Client: The target is the catalytic subunit of molybdopterin synthase from Alphaproteobacteria.

Target sequence: MSVIVSEDALNAGTLLSQFEANTKNAGGVVSFSGIVRGQKGENKVRALLLQSYSPLTENGIQAAVEDAKQRWPLTSVLVHHRIGEIQVGETIVFVATASEHRRDAFEAADFLMDYLKTEAVFWKKEITETAETWIEPRKEDYQDKLRWN

Starting minibinder: QSARLKLLLMAARALRKFAHERGLDLEEFEFLIEFMLLMIEDGEPYSYEDFEEAAEEFGLGDDFVDVIGEEGFEEFAELAREVAEEFEEELR

Co-folded model of the target and the binder:
Amino acid sequence: MSVIVSEDALNAGTLLSQFEANTKNAGGVVSFSGIVRGQKGENKVRALLLQSYSPLTENGIQAAVEDAKQRWPLTSVLVHHRIGEIQVGETIVFVATASEHRRDAFEAADFLMDYLKTEAVFWKKEITETAETWIEPRKEDYQDKLRWN
Amino acid sequence: QSARLKLLLMAARALRKFAHERGLDLEEFEFLIEFMLLMIEDGEPYSYEDFEEAAEEFGLGDDFVDVIGEEGFEEFAELAREVAEEFEEELR
Repeated sequence: MSVIVSEDALNAGTLLSQFEANTKNAGGVVSFSGIVRGQKGENKVRALLLQSYSPLTENGIQAAVEDAKQRWPLTSVLVHHRIGEIQVGETIVFVATASEHRRDAFEAADFLMDYLKTEAVFWKKEITETAETWIEPRKEDYQDKLRWN
Repeated sequence: QSARLKLLLMAARALRKFAHERGLDLEEFEFLIEFMLLMIEDGEPYSYEDFEEAAEEFGLGDDFVDVIGEEGFEEFAELAREVAEEFEEELR
């Protein structure tokens, strides 16, 4: 199973160890862990609330994984994305890719993260001390996605 | 085919803010996606009355229709045009 979207807490170290144990003949393994950050100053983020639309969200991520496999000769791919309420400092996403040559693993992981930050169907709400606000992907995130066109 | 999945994903992204602003639930959001795809795939003009009838057939009540309203439907239709244009550009 390449794609998991769930409320379960993520342990990046455990996920990476399991991924490497299941990957054979890989020359490179790349992983990325996204962590919820608090903003300093006036608008301190306390948590994020993520919602998905099952199974459309999962199907979209799976299609992105299949696209990555067509673009790069990957031996393994894993995408774990968390949903629900996620506190500052907690891991929200884990992506791992493996390939014979490291360049392919790096590029595929970068490609998948650009998809997850923009096109993946998630609703994100920032929760601060004073407000809760639904947010959209940033303009820079969309421009980063365009690199793969 | 992946073209229909791509269109569904584009519609969902486009409708995210629209739905949140109106406090819509997931069933109501699902209806909006399906009706947007209907408008885009048919390529024909749909009226607010068509929207109301489709919502009723989907099982949505008068409260949903009232929350959207005629002005909301016009905004929705503009979003549909934008999605259709973006989708066409990605096909060449």

Consultant: Every structure and binding effect here is computed by a predictive model rather than measured.

Client: The first round changes the binder's leucine 9 to phenylalanine and lysine 17 to alanine. What happens?

Consultant: The design is predicted to bind far worse. Leu9, in the binder's first helix, originally rests against the target's Leu56 and Gly60, while Lys17 only grazes the target's Glu136. The variant cannot be placed reliably on the target, so its contacts are unknown. An aromatic ring may fit poorly where leucine sits, but either substitution could be responsible. The starting design remains the template, the best so far, on which each round builds.

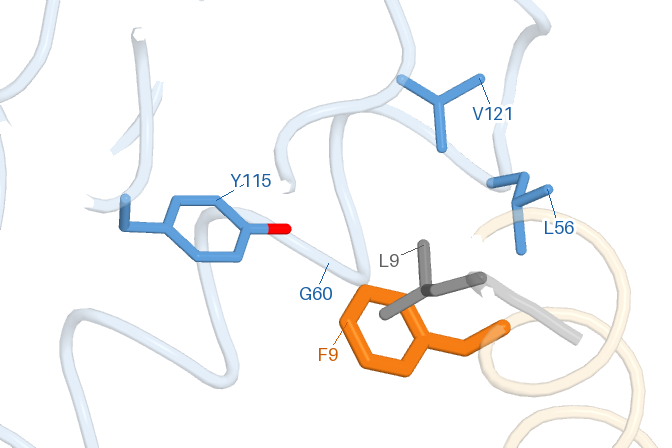
Leucine 9 to phenylalanine near target Leu56, Gly60 and Val121, with the old side chain gray, the new one orange and the target's residues blue. These views use one predicted model apiece and draw its polar contacts as dashes; the text counts only contacts that most of the models share.

Client: What about leucine 9 to isoleucine, with phenylalanine 29 to leucine?

Consultant: This also ranks far worse, again without a trustworthy binding arrangement. In the template, Phe29 of the second helix lies against the target's Trp123. Both substitutions preserve hydrophobic character, so shape may be the issue: isoleucine branches closer to the backbone, and leucine lacks phenylalanine's flat face.

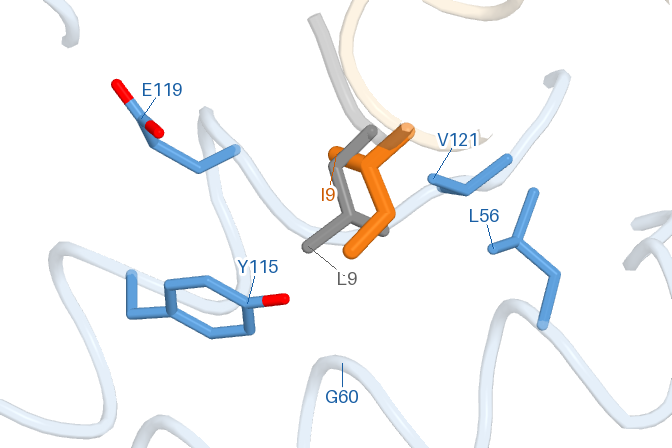
Leucine 9 to isoleucine, near target Leu56, Gly60 and Val121.

Client: And phenylalanine 29 to lysine, with leucine 37 to alanine?

Consultant: Predicted affinity increases greatly, making this the new template. Lys29 keeps the contact with Trp123 and adds a hydrogen bond to the target's Gln51. Lysine plausibly suits this spot because its hydrocarbon stem can lie on a ring while its tip reaches a polar partner. The binder's Ile33 also gains contact with Trp123, and its Glu34 hydrogen-bonds to the target's Tyr53. Position 37 has no lasting target contact before or after, though an indirect contribution remains possible.

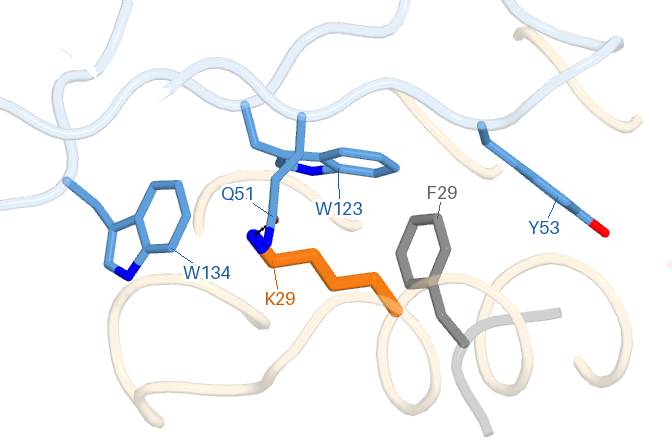
Phenylalanine 29 to lysine, near target Gln51, Tyr53 and Trp123.

Client: How does lysine 29 to leucine fare alongside glutamate 30 to isoleucine?

Consultant: It ranks far worse than the template. Leu29 still touches Trp123 but cannot hydrogen-bond to Gln51, and Ile30 meets Tyr53 as the glutamate does. Elsewhere, the binder's His20 loses its packing against Trp123, and Ile33 loses Tyr53. Extra hydrophobicity apparently does not compensate for these losses.

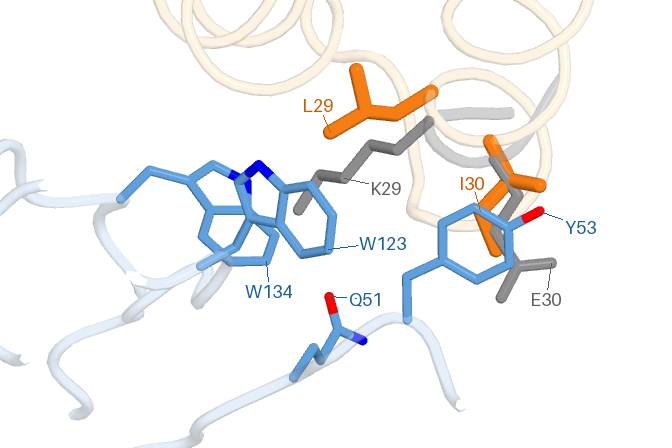
Lysine 29 to leucine and glutamate 30 to isoleucine, near target Gln51, Tyr53 and Trp123.

Client: What does histidine 20 to glutamate do alone?

Consultant: Predicted affinity decreases, so His20 stays. From the first helix, it touches the target's Trp123 and Trp134 and hydrogen-bonds to Glu136. Glutamate still reaches both tryptophans, but replaces that bond with a negative charge beside another negative charge. Repulsion is a likely explanation, and the binder's Leu26 also loses contact with Gln51.

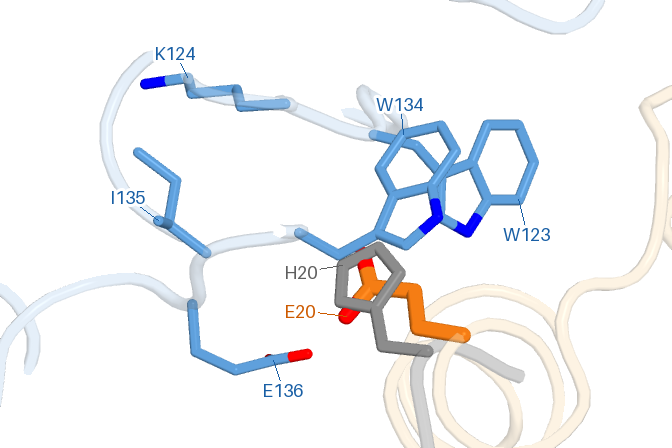
Histidine 20 to glutamate, near target Trp123, Trp134 and Glu136.

Client: What comes of glycine 23 to aspartate?

Consultant: The design is predicted to bind better and becomes the template. Gly23, in the loop after the first helix, has no regular contact with the target, whereas Asp23 hydrogen-bonds to Trp134. A carboxylate is a good acceptor for tryptophan's ring NH, which probably explains this lone substitution's benefit. The gain comes despite losing a salt bridge between the binder's Arg13 and the target's Glu119.

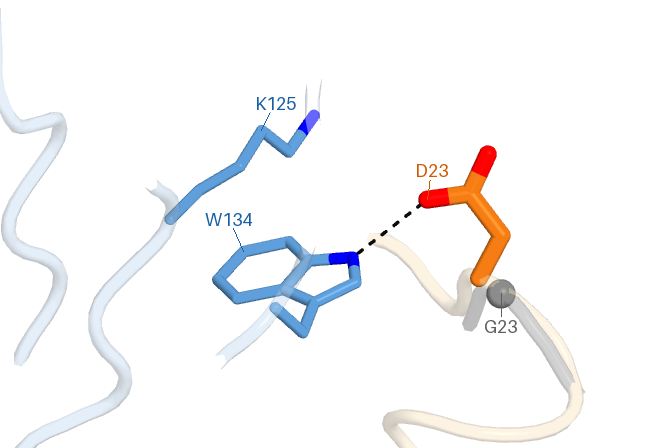
Glycine 23 to aspartate, near target Lys125 and Trp134.

Client: Suppose we change arginine 13 to tyrosine and lysine 29 to leucine?

Consultant: There is a large decrease in predicted affinity. Tyr13, in the first helix, keeps arginine's contact with Glu119 and also reaches the target's Tyr142, but offers no positive charge to that acidic neighbor. Leu29 again retains Trp123 and gives up the bond to Gln51. That recurring loss suggests the bond matters, although the tyrosine may share the blame.

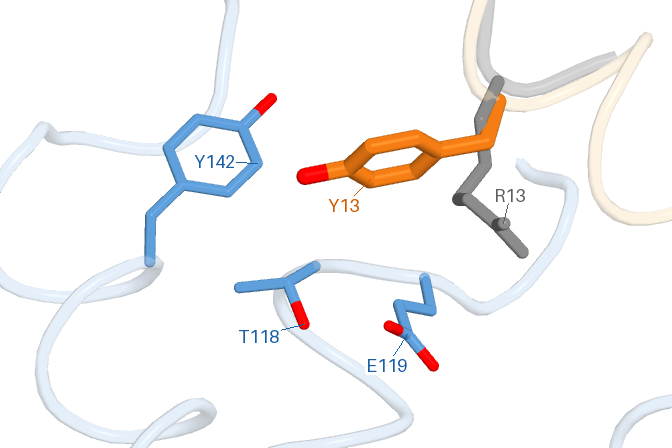
Arginine 13 to tyrosine, near target Thr118, Glu119 and Tyr142.

Client: How about leucine 8 to threonine with leucine 9 to isoleucine?

Consultant: The pair is predicted to bind far worse. Thr8 still touches the target's Leu56, with less hydrophobic surface to offer than leucine. Ile9 leaves Leu56 and Gly60 for Val121, and the return of Arg13's salt bridge does not rescue the design. Both newcomers branch near the backbone and favor helices less than leucine, so poorer fit and a less stable helix are both plausible.

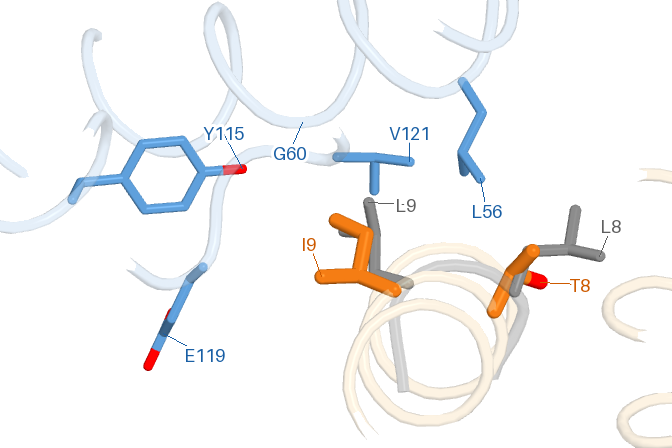
Leucine 9 to isoleucine and leucine 8 to threonine, near target Leu56, Gly60 and Val121.

Client: What is the result of aspartate 23 to glutamate and leucine 26 to threonine?

Consultant: That combination ranks worse. The longer Glu23 preserves the hydrogen bond to Trp134. Leu26, in the second helix, nestles against both Gln51 and Trp123, while Thr26 only hydrogen-bonds to Gln51. Lost packing seems the likelier cost, though the two effects are not separated.

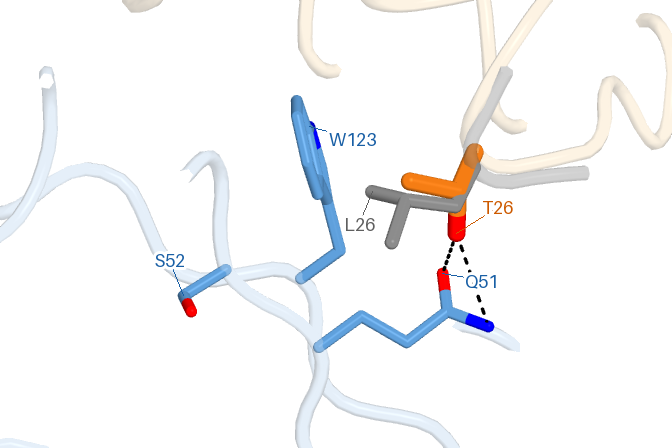
Leucine 26 to threonine, near target Gln51, Ser52 and Trp123.

Client: And aspartate 63 to glutamate?

Consultant: Predicted affinity is essentially unchanged, and the template stays. This position in the binder's fourth helix makes no sustained target contact with either residue. Lengthening a side chain there while keeping its charge would be expected to matter little.

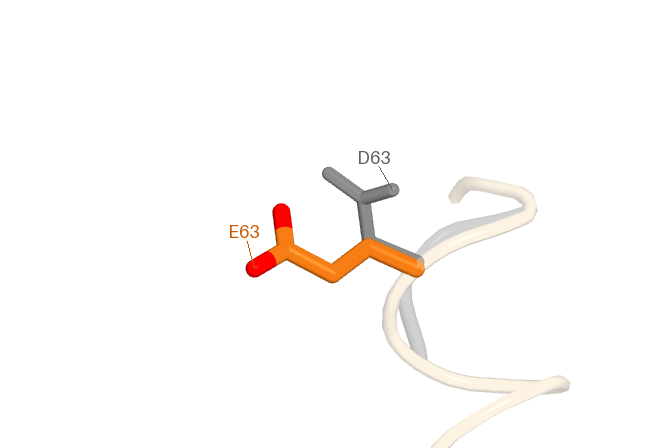
Aspartate 63 to glutamate, with no target residue near enough to be shown.

Client: What if leucine 8 to tyrosine accompanies leucine 26 to phenylalanine?

Consultant: The design is predicted to bind worse. Tyr8 maintains the contact with Leu56, and Phe26 keeps Trp123 but trades Gln51 for Tyr53. Meanwhile the binder's Arg16 gains contact with Trp123, losing its contact with the target's Pro137 and its hydrogen bond to Tyr142. The larger rings may shift the binder enough to disturb interactions farther away.

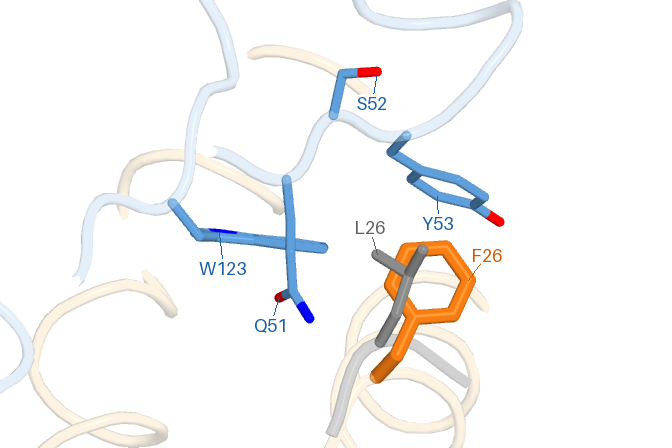
Leucine 26 to phenylalanine, near target Gln51, Tyr53 and Trp123.

Client: Where does leucine 26 to serine with glutamate 34 to valine land?

Consultant: It ranks worse than the template. Like threonine, Ser26 hydrogen-bonds to Gln51 but gives up leucine's packing against Gln51 and Trp123. Further along the second helix, Glu34 both lies against Tyr53 and hydrogen-bonds to it, whereas the short, nonpolar Val34 hardly reaches it. Either loss could account for the decline.

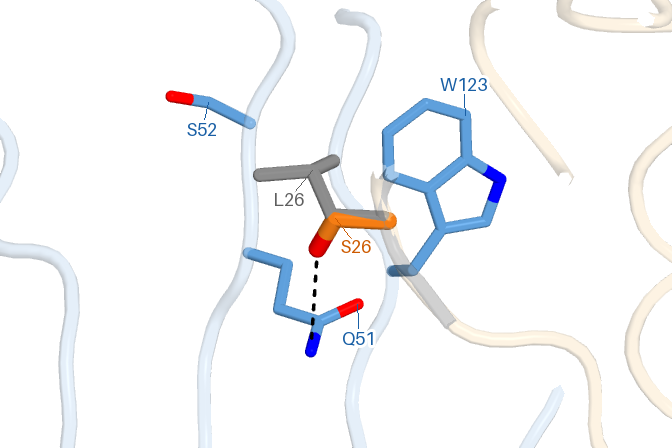
Leucine 26 to serine, near target Gln51, Ser52 and Trp123.

Client: What do aspartate 23 to tryptophan and lysine 29 to tryptophan give?

Consultant: Predicted affinity decreases sharply. Trp23 only brushes the target's Glu132 and Trp134, and Trp29 touches Val121 and Trp123, so the hydrogen bonds to Trp134 and Gln51 both disappear. The binder's Leu26 shifts from Gln51 and Trp123 to Ser52, and its Arg16 loses contact with Glu136. Although Arg16 and the binder's Ala19 now meet Trp123, bulk seems a poor replacement for well-placed polar groups.

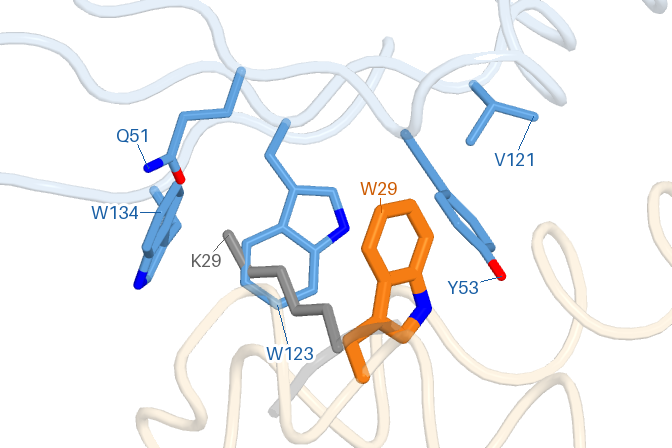
Lysine 29 to tryptophan, near target Gln51, Val121 and Trp123.

Client: What about leucine 5 to glutamine and leucine 9 to tryptophan?

Consultant: This variant is predicted to bind worse. In the first helix, Gln5 replaces leucine's packing against the target's Asn59 with a hydrogen bond. Trp9 abandons Leu56 and Gly60 to lie against Glu119 and hydrogen-bond to its backbone, and Arg13's salt bridge reappears. These polar gains apparently fail to repay the lost leucine packing.

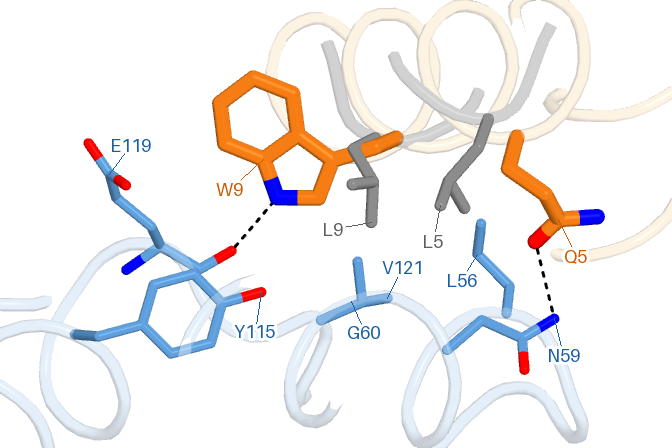
Leucine 9 to tryptophan and leucine 5 to glutamine, near target Leu56, Asn59, Gly60 and Glu119.

Client: And glutamine 1 to methionine with aspartate 25 to serine?

Consultant: Predicted affinity increases, and both substitutions enter the template. At the binder's N-terminus, Met1 touches the target's Ala63 just as glutamine does, perhaps offering a better nonpolar match for its methyl group. Loop position 25 has no persistent target contact either way. Arg13 regains its salt bridge with Glu119, but that also happens in lower-ranking variants, so the contacts do not clearly explain the improvement.

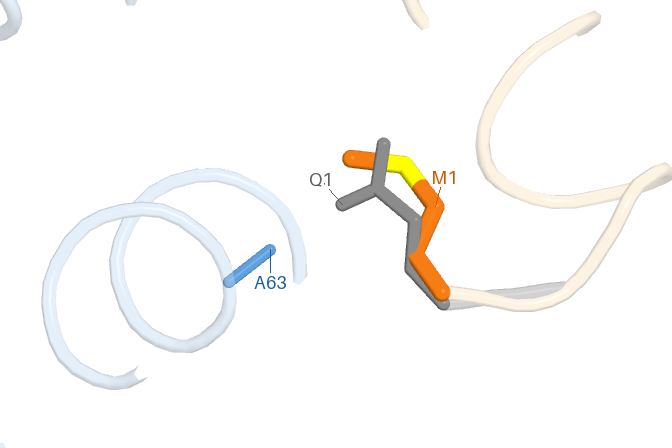
Glutamine 1 to methionine, beside target Ala63.

Client: Which design is best overall?

Consultant: That latest template, which ranks far better than the start and has a confidently predicted interface. It carries Met1, Asp23, Ser25, Lys29 and Ala37.

Final sequence: MSARLKLLLMAARALRKFAHERDLSLEEKEFLIEFMALMIEDGEPYSYEDFEEAAEEFGLGDDFVDVIGEEGFEEFAELAREVAEEFEEELR

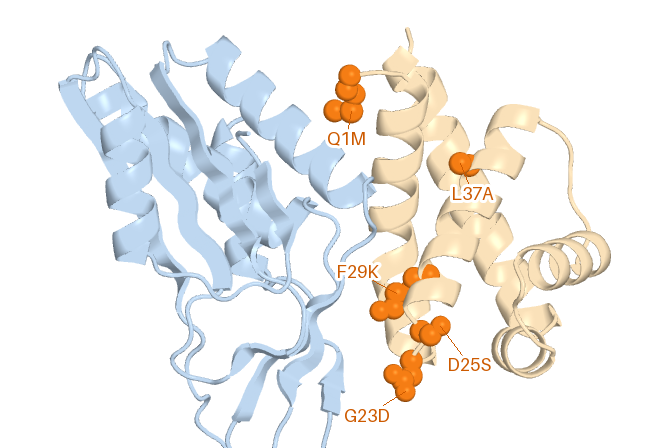
The final complex, with the target pale blue, the binder pale orange and side chains that differ from the start as orange spheres.

Client: So what does this target want from a binder?

Consultant: The predictions favor leucines at binder positions 5, 8 and 9 against the target's Asn59, Leu56 and Gly60, with methionine at 1 beside Ala63 and a small Ala12 against Val121. Binder Arg13 pairs with target Glu119, while Arg16 hydrogen-bonds to Tyr142 and the backbone of Thr118 and Ala120. Positions 12 and 16 are never varied, so their preferences are untested.

Around the target's Trp123 and Trp134, the predictions favor packing combined with hydrogen bonds: binder His20 bonding to Glu136, Asp23 to Trp134, and Lys29 to Gln51. The binder's Leu26 and Ile33 add hydrophobic contact with Trp123, and its Glu30 and Glu34 flank the target's Tyr53.

They disfavor an acid at 20, aromatic rings or isoleucine at 9, small polar residues or phenylalanine at 26, and hydrophobic replacements for Lys29. Only the first of these warnings rests on a lone substitution; the others are inferred from paired changes.